A tyrosine on a surface helix, with other tyrosines close by, marks the site considered here on a peptidase C39-like domain-containing protein from Pseudomonadota. The binder is a 69-residue minibinder. All structures and binding effects below are predictions, and none has been measured.

Target sequence: MANFYSDSHGERWGVMIQEKNQSCGPASVAMTKVYYTSSITGGLEAEARKLSQNYPDNFTESNGTGSIENLASVLRAEGVKTYNALFVENVWAYLYAYAKDNTPVLCHVRWKKGGHFIVCVAVYKTDQKCVFLDPWYGLVEISGSKLPTYTVQDSTGTFEPVAIGALSGWIIVTKR

Starting binder: MKFKTLEEALEEIKDGKILISDMKKHDDGTKVVIIQFLMENDDGKEALFQAVAFVDIDGSVDLDIDELN

This is the structural model for those sequences.
């Protein structure tokens, strides 16, 4: 499922639910690409997954445990400028800091079993709200003002923080 | 706010009580410095702030300071 959705501040973001079960990384790359093109085109997740195989620690349809460094290489291959992947202990502080440039930050999420990838597309200083695009759940808004724990909203729509350290600290900061 | 050095930029927060400081170096040689500190806001109340200094390769600094809620 792919479409543009509005956040609570009226900004619209291209959301793409992942097509394959293990493709949260490639899908996050696809949504980052959409940010820069403002256009949803078919096959972006599959193309990201194909490009991933040109670099170490890659993603396939059956392997979602590729590295964040692999995803940075894929973004660069698609023409998106990035710094090398960063590890930060306080992800919220850095998302807040990088909001100055209003550019996507791809974030690694660590679950107790496995990992996930999401894209921060906005941080609003006035209400200290962060907007994520999640390949599983779409557009997710989280108040991140203090000690944010990213916890995907359950099927009832209730936000319940259930794990400390859900954002692992690994991020890719993109550049215009 | 622009400054020629990080030392000059940090004078803006010299009266604050620093709680957290951190720095990350980017692969292009630029850096980001984050400082969270306590200082009196415009209402005269102690508040939490975040200063972010983006340091260019020539040492010049773009400093942003925001009150956190």
């Amino acid at each position: 499922m792919a479409n543009f959705y509005s956040d609570s501040h009226g900004e619209r973001w291209g959301v793409m639910i992942q097509e394959k079960n293990q493709s949260c990384g490639p899908a996050s790359v696809a949504m980052t690409k959409v940010y820069y093109t403002s256009s949803i085109t078919g096959g972006l997740e599959a193309e990201a997954r194909k490009l991933s195989q040109n670099y170490p620690d890659n993603f396939t349809e059956s392997n979602g445990t590729g590295s964040i460094e692999n995803l940075a290489s894929v973004l660069r291959a698609e023409g998106v400028k990035t710094y090398n992947a960063l590890f930060v202990e306080n992800v919220w502080a850095y998302l807040y800091a990088y909001a100055k440039d209003n550019t996507p930050v791809l974030c690694h999420v660590r679950w107790k079993k496995g990992g996930h990838f999401i894209v921060c597309v906005a941080v609003y200083k006035t209400d200290q709200k962060c907007v994520f695009l999640d390949p599983w759940y779409g557009l997710v808004e989280i108040s991140g003002s203090k000690l944010p724990t990213y916890t995907v909203q359950d099927s009832t729509g209730t936000f319940e923080p259930v794990a400390i350290g859900a954002l692992s600290g690994w991020i890719i900061v993109t550049k215009r | 706010m622009k400054f020629k050095t990080l030392e000059e930029a940090l004078e803006e927060i010299k009266d604050g009580k620093i709680l957290i400081s951190d720095m990350k170096k980017h692969d292009d040689g630029t850096k980001v410095v984050i400082i969270q500190f306590l200082m009196e806001n415009d209402d005269g109340k102690e508040a939490l702030f975040q200063a972010v200094a983006f340091v260019d390769i020539d040492g010049s600094v773009d400093l942003d300071i925001d009150e956190l809620n």

That tyrosine is the target's Tyr94, in a helical stretch with Ala93, Tyr96, Ala97, Tyr98 and Lys100. A nearby loop supplies Tyr83 and Asn84. The binder faces them with a set of strands and their loops. Below, residues numbered up to 69 are the binder's, and all higher numbers are the target's. Each candidate is made from the current lead and compared with it, beginning with the starting design.

## Candidate 1: D27E and D28S

What happens when two neighbouring aspartates in a binder loop become glutamate and serine?

Result: The candidate scores far below the current lead. Asp27 packs against the target's Tyr83 and Asn84 and hydrogen-bonds to the Asn84 backbone, while Asp28 touches Tyr83 and forms a salt bridge with Lys175. The variant cannot be placed reliably on the target. Serine lacks the charge for that bridge and glutamate lengthens the reach, but their effects cannot be separated.

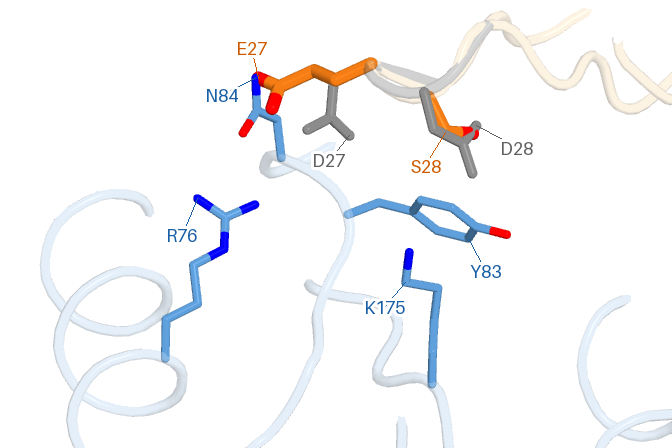
D27E and D28S are laid onto the earlier pose near Arg76, Tyr83, Asn84 and Lys175, with old side chains gray, new ones orange and target residues blue. Only one of the repeated predictions is pictured each time, with dashes for its possible hydrogen bonds; some don't hold up in repeat predictions, and the text doesn't count them.

## Candidate 2: H26N

How does asparagine compare with histidine on the binder's second strand?

Result: Computed binding goes down sharply. His26 packs against the target's Tyr83 and Tyr98 and hydrogen-bonds to Tyr98. With asparagine, no dependable pose emerges. An amide can still form hydrogen bonds, so the missing ingredient may be the reach and flat face of the histidine ring.

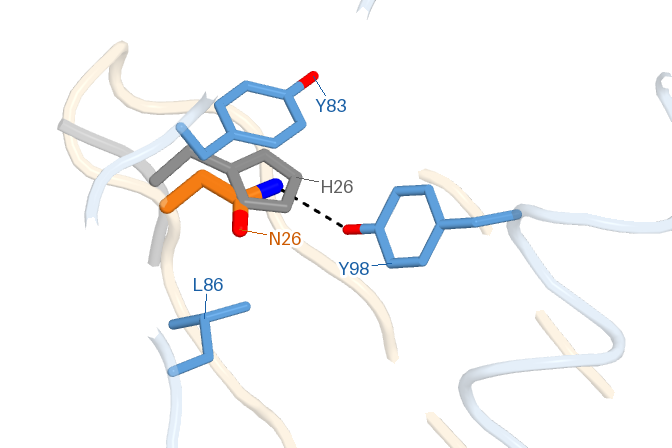
H26N is shown with the target's Tyr83, Leu86 and Tyr98.

## Candidate 3: V32F

What does phenylalanine do in place of valine on the third strand?

Result: This candidate is far inferior by the score. Val32 rests against the target's Tyr94, whereas Phe32 lies against Tyr98. Elsewhere, Phe54 loses Tyr98, Leu68 loses Tyr96, and Gln50 loses its hydrogen bond to the Ala93 backbone. The ring seems to disturb the fit of its neighbours.

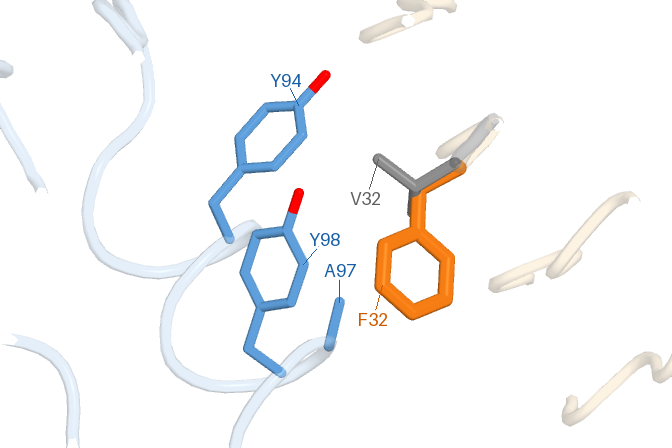
V32F is shown with the target's Tyr94, Ala97 and Tyr98.

## Candidate 4: D22S and L68Y

What follows from serine on the second strand together with tyrosine in the terminal loop?

Result: The modelled interface deteriorates greatly. In the current lead, Asp22 packs against and hydrogen-bonds to the target's Tyr94, and Leu68 touches Tyr96 and Gln128. The variant's position is too uncertain to assign contacts. Losing the carboxylate, adding a bulky ring, or both could be responsible.

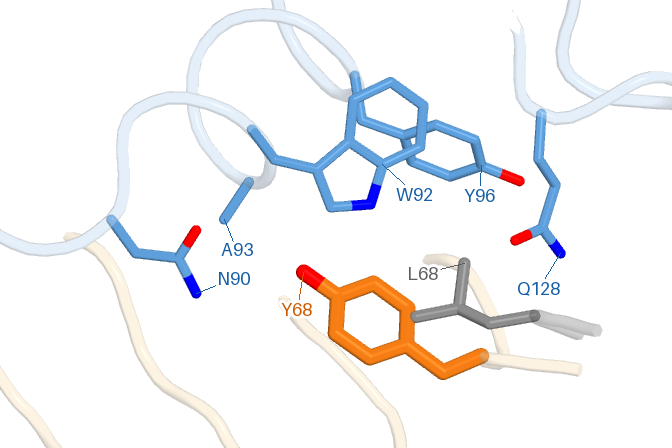
L68Y is shown with the target's Asn90, Trp92, Ala93, Tyr96 and Gln128.

## Candidate 5: D22T

What is the effect of threonine at position 22, with nothing else changed?

Result: The binder is predicted to bind much more weakly. Thr22 still touches the target's Tyr94, but the aspartate's hydrogen bond is gone, as is the salt bridge from Asp64 to Lys100. A carboxylate is a good acceptor for a tyrosine hydroxyl, and a short alcohol appears to be a poor substitute here.

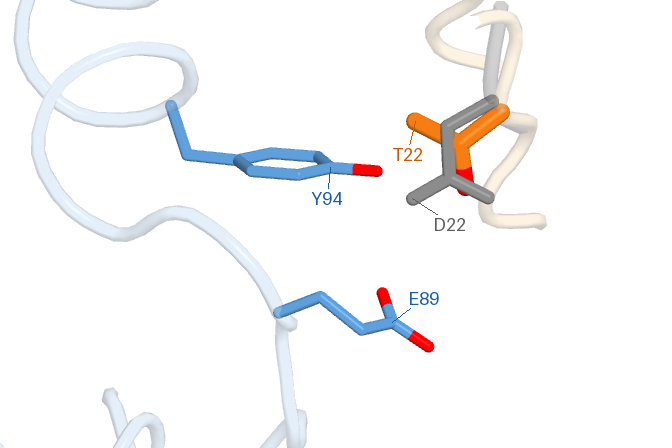
D22T is shown with the target's Glu89 and Tyr94.

## Candidate 6: V32R

How does the design respond to arginine at position 32?

Result: It scores far below the current lead. Valine offers the target's Tyr94 a compact, nonpolar surface, and the arginine variant has no trustworthy pose. A long, charged chain is probably hard to accommodate in that space.

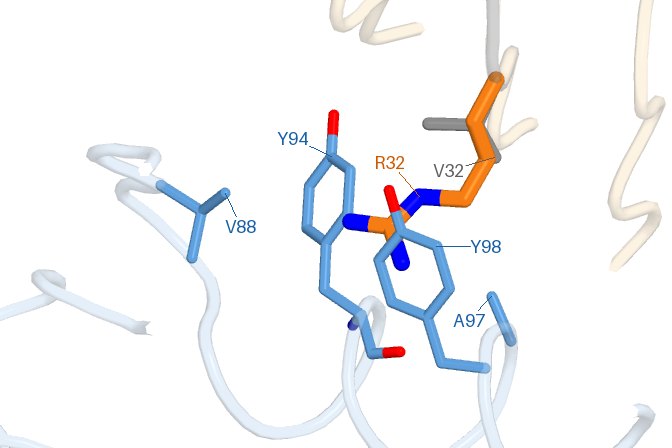
V32R is laid onto the earlier pose beside the target's Val88, Tyr94, Ala97 and Tyr98.

## Candidate 7: M23Y

What comes of exchanging methionine for tyrosine on the second strand?

Result: Computed binding falls a long way. Met23 only grazes the target's Tyr94, yet the variant cannot be positioned with confidence. The contacts do not explain this. Because side chains alternate between the faces of a strand, an effect on the binder's own packing is one possibility.

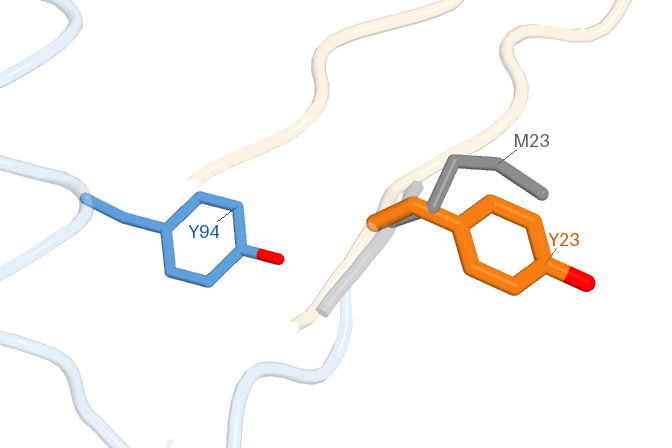
M23Y is laid onto the earlier pose near the target's Tyr94.

## Candidate 8: I34M

How does methionine serve in place of isoleucine on the third strand?

Result: The modelled interface deteriorates severely. Ile34 sits against Ala93, Tyr94 and Ala97 on the target's helix, while the methionine variant finds no reliable placement. Both residues are hydrophobic, which suggests that isoleucine's branched, less flexible shape matters too.

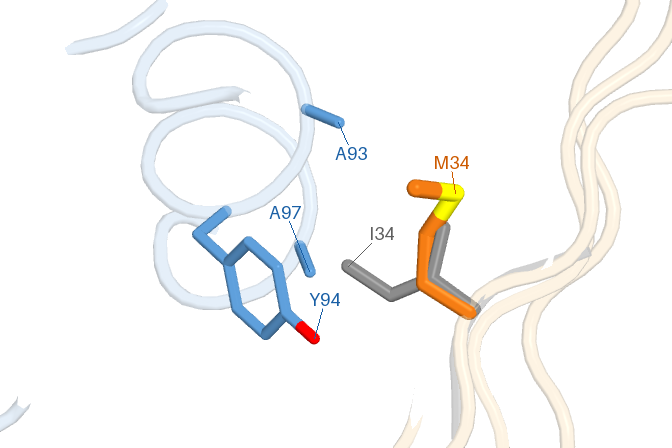
I34M is laid onto the earlier pose beside the target's Ala93, Tyr94 and Ala97.

## Candidate 9: I34T

And what does threonine do at the same position?

Result: By the score, it is far inferior to the current lead, and its pose is uncertain. Threonine branches as isoleucine does, but is smaller and brings a hydroxyl to the patch formed by the target's Ala93, Tyr94 and Ala97. Taken with methionine, this suggests that the position needs both shape and nonpolar bulk.

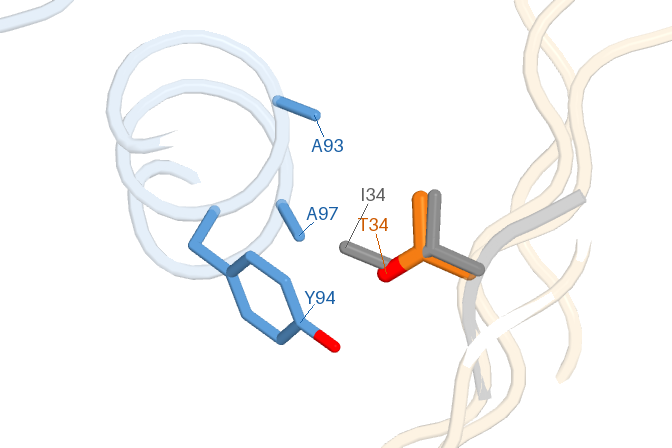
I34T is laid onto the earlier pose beside the target's Ala93, Tyr94 and Ala97.

## Candidate 10: V32S

What happens when valine at position 32 becomes serine?

Result: Much weaker binding is predicted. Serine lacks the methyl groups that valine presents to the target's Tyr94, and no convincing pose is found. Since larger residues also fare poorly, valine's particular mix of size and hydrophobicity seems to suit the spot.

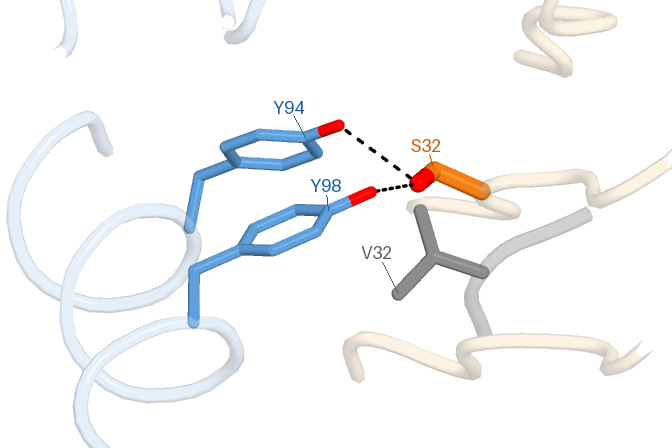
V32S is shown with the target's Tyr94 and Tyr98.

## Candidate 11: D66P and L68Q

How do proline on the fifth strand and glutamine in the following loop affect the design?

Result: The pair scores far below the current lead. Asp66 touches the target's Tyr96 and forms a salt bridge with Lys125, and Leu68 lies against Tyr96 and Gln128. The variant's contacts cannot be read reliably. Proline removes a charge and tends to disrupt strands, while glutamine makes a nonpolar position polar, so either could contribute.

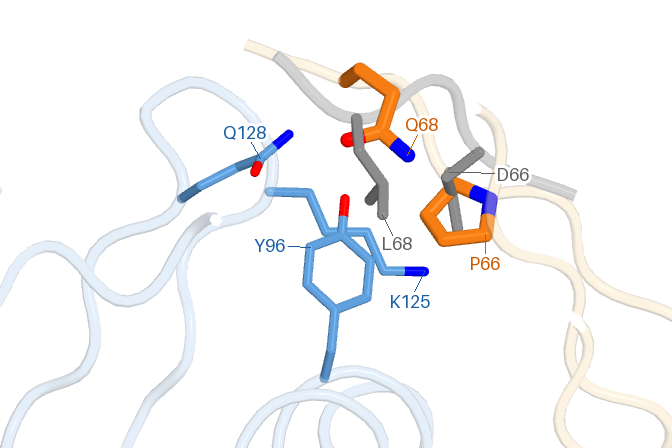
D66P and L68Q are laid onto the earlier pose near the target's Tyr96, Lys125 and Gln128.

## Candidate 12: H26D

What does aspartate bring to position 26?

Result: Computed binding drops steeply. His26 engages the target's Tyr83 and Tyr98, but the aspartate variant has no dependable placement. Neutral asparagine has a similar outcome, so loss of the ring is a likelier explanation than the added charge alone.

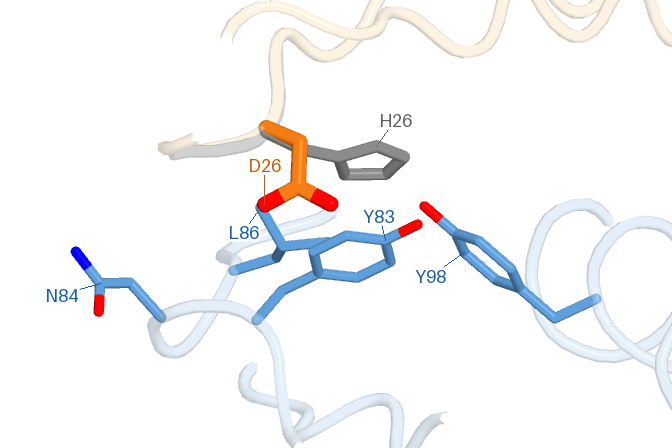
H26D is laid onto the earlier pose beside the target's Tyr83, Asn84, Leu86 and Tyr98.

## Candidate 13: K25E and Q50L

What follows from a charge reversal on the second strand together with leucine on the fourth?

Result: The modelled interface improves, and both changes enter the current lead. Gln50 touches the target's Ala93 and hydrogen-bonds to its backbone; Leu50 gives up that bond but packs against both Ala93 and Tyr96. Position 25 stays peripheral, with lysine brushing Leu86 and glutamate brushing Asn84 and Leu86. Elsewhere, Asp27 gains a backbone hydrogen bond to Asn84, and Leu68 leaves Tyr96. Leucine plausibly suits this nonpolar patch, though neither change is tested alone.

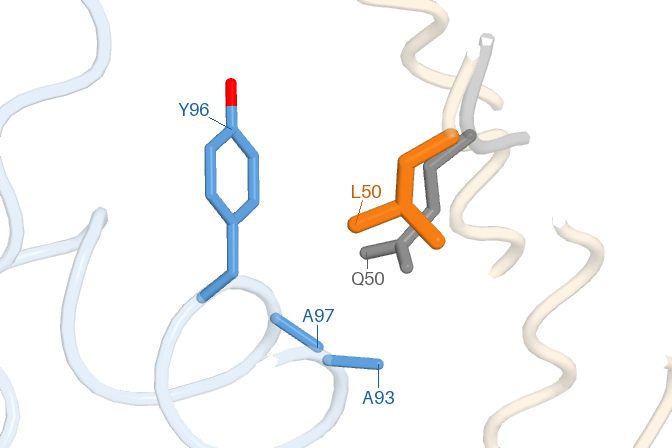
Q50L is shown with the target's Ala93, Tyr96 and Ala97.

## Candidate 14: I20E

How does glutamate compare with isoleucine on the second strand?

Result: The candidate is predicted to bind more tightly and becomes the current lead. Ile20 hardly reaches the target's Asn90, whereas Glu20 packs against it and forms a hydrogen bond. Giving this polar residue a polar partner probably explains the gain. Phe54 also picks up contact with Lys100, while Asp64 loses its salt bridge to that lysine.

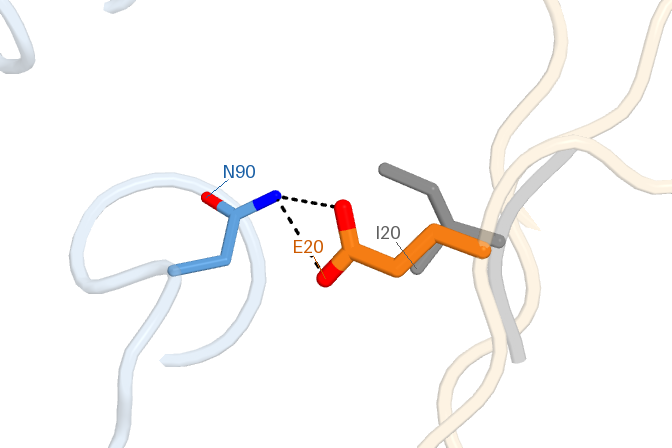
I20E is shown with the target's Asn90.

## Candidate 15: D27E and V32W

What is the outcome of glutamate at position 27 combined with tryptophan at 32?

Result: The candidate is inferior by the score. Glu27 keeps the salt bridge that Asp27 now makes with the target's Arg76, along with contact with Tyr83 and Asn84. Trp32 trades valine's contact with Tyr94 for Ala97, Tyr98 and Lys100. Asp28 loses Tyr83 and Lys175, and Phe54 loses Ala97, although Ile34 gains Ala93 and Asp64 regains its bridge. The ring may displace its neighbours, but the longer acid could also unsettle the loop.

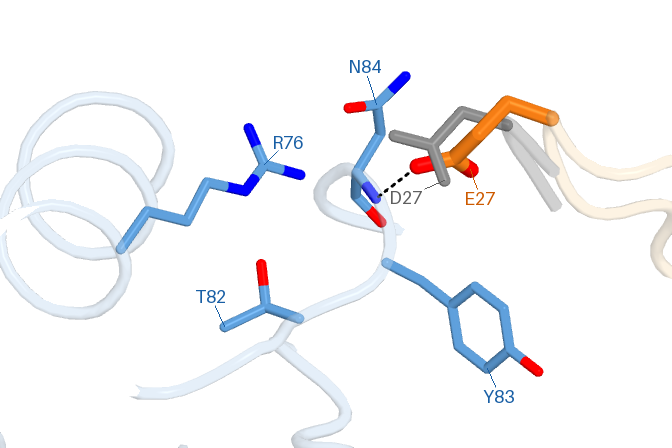
D27E is shown with the target's Arg76, Thr82, Tyr83 and Asn84.

## Candidate 16: V32Y

What does tyrosine alone do at position 32?

Result: Computed binding goes down by a large margin. Tyr32 abandons the target's Tyr94, lies against Ala97 and Tyr98, and hydrogen-bonds to Asp101. Asp64 regains its bridge, but Asp27 loses its Arg76 bridge and backbone bond to Asn84, and Phe54 loses Ala97. Every aromatic tried here leaves Tyr94 and coincides with losses elsewhere, which its new contacts apparently cannot offset.

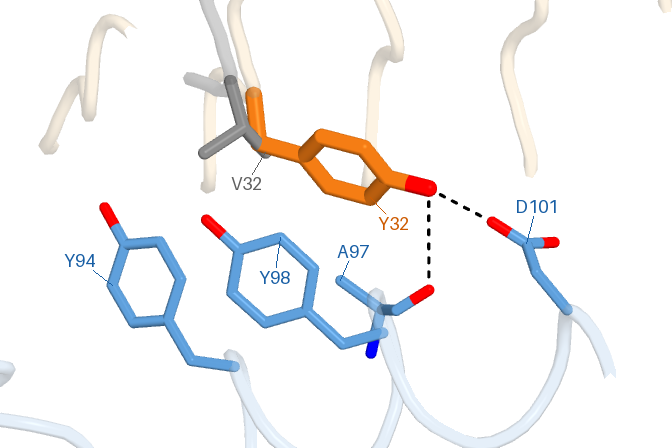
V32Y is shown with the target's Tyr94, Ala97, Tyr98 and Asp101.

## Candidate 17: L50F

How does phenylalanine compare with leucine at position 50?

Result: It scores below the current lead. Both side chains touch the target's Ala93 and Tyr96, and the differences lie elsewhere. Phe54 loses Ala97, and Glu67 and Asn69 lose their backbone hydrogen bond and packing, respectively, with Gln128, while the Asp64 bridge returns. The larger ring may nudge the binder's tail away from the target.

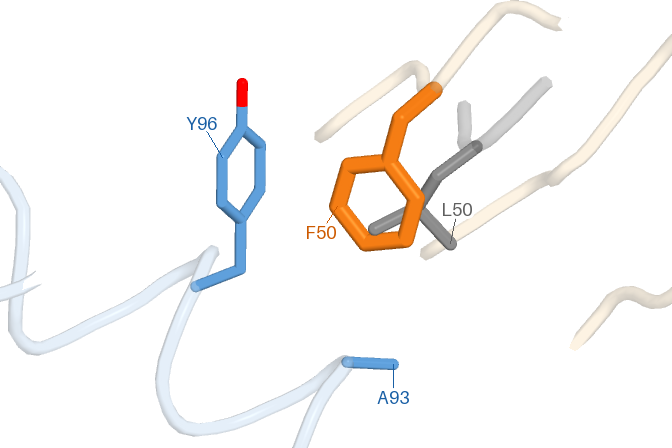
L50F is shown with the target's Ala93 and Tyr96.

## What this target wants

The best design is candidate 14, carrying I20E, K25E and Q50L. It scores far above the starting design, and its interface is predicted with confidence.

Final binder: MKFKTLEEALEEIKDGKILESDMKEHDDGTKVVIIQFLMENDDGKEALFLAVAFVDIDGSVDLDIDELN

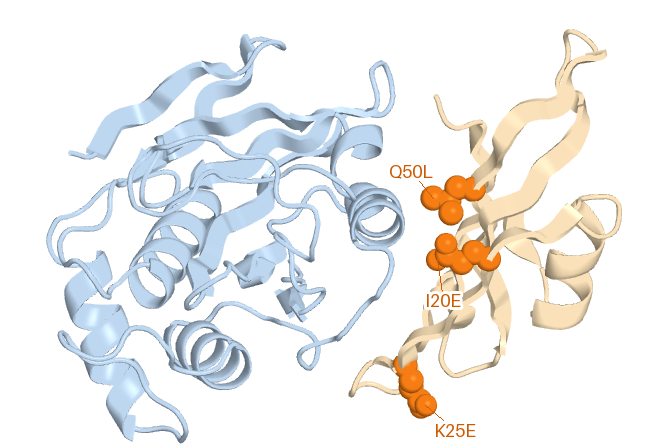
The final complex shows the target in pale blue, the binder in pale orange and the side chains that differ from the start as orange spheres.

The predictions favor closely fitted nonpolar side chains against the target's helix. The binder's Val32 and Ile34 meet Tyr94, Leu50 covers Ala93 and Tyr96, and Val52 and Phe54 meet Ala97, with Phe54 also reaching Tyr98 and Lys100. Around them, the models favor specific polar partners: Glu20 for Asn90, Asp22 for Tyr94, and the His26 ring for Tyr83 and Tyr98.

At the rim, binder acids pair with target bases: Asp27 with Arg76, Asp28 with Lys175, Asp62 with Lys100 and Asp66 with Lys125. Lys24 bonds to the Phe87 backbone, and the tail holds Gln128. These contacts belong to the best model, but none is tested by a single change.

The predictions argue against aromatic, charged or small polar replacements for Val32, methionine or threonine for Ile34, short polar residues for His26, threonine for Asp22, tyrosine for Met23 and phenylalanine for Leu50. They also caution against trusting any one added contact, since the Asp64 salt bridge is absent from the best design and returns in candidates that score below it.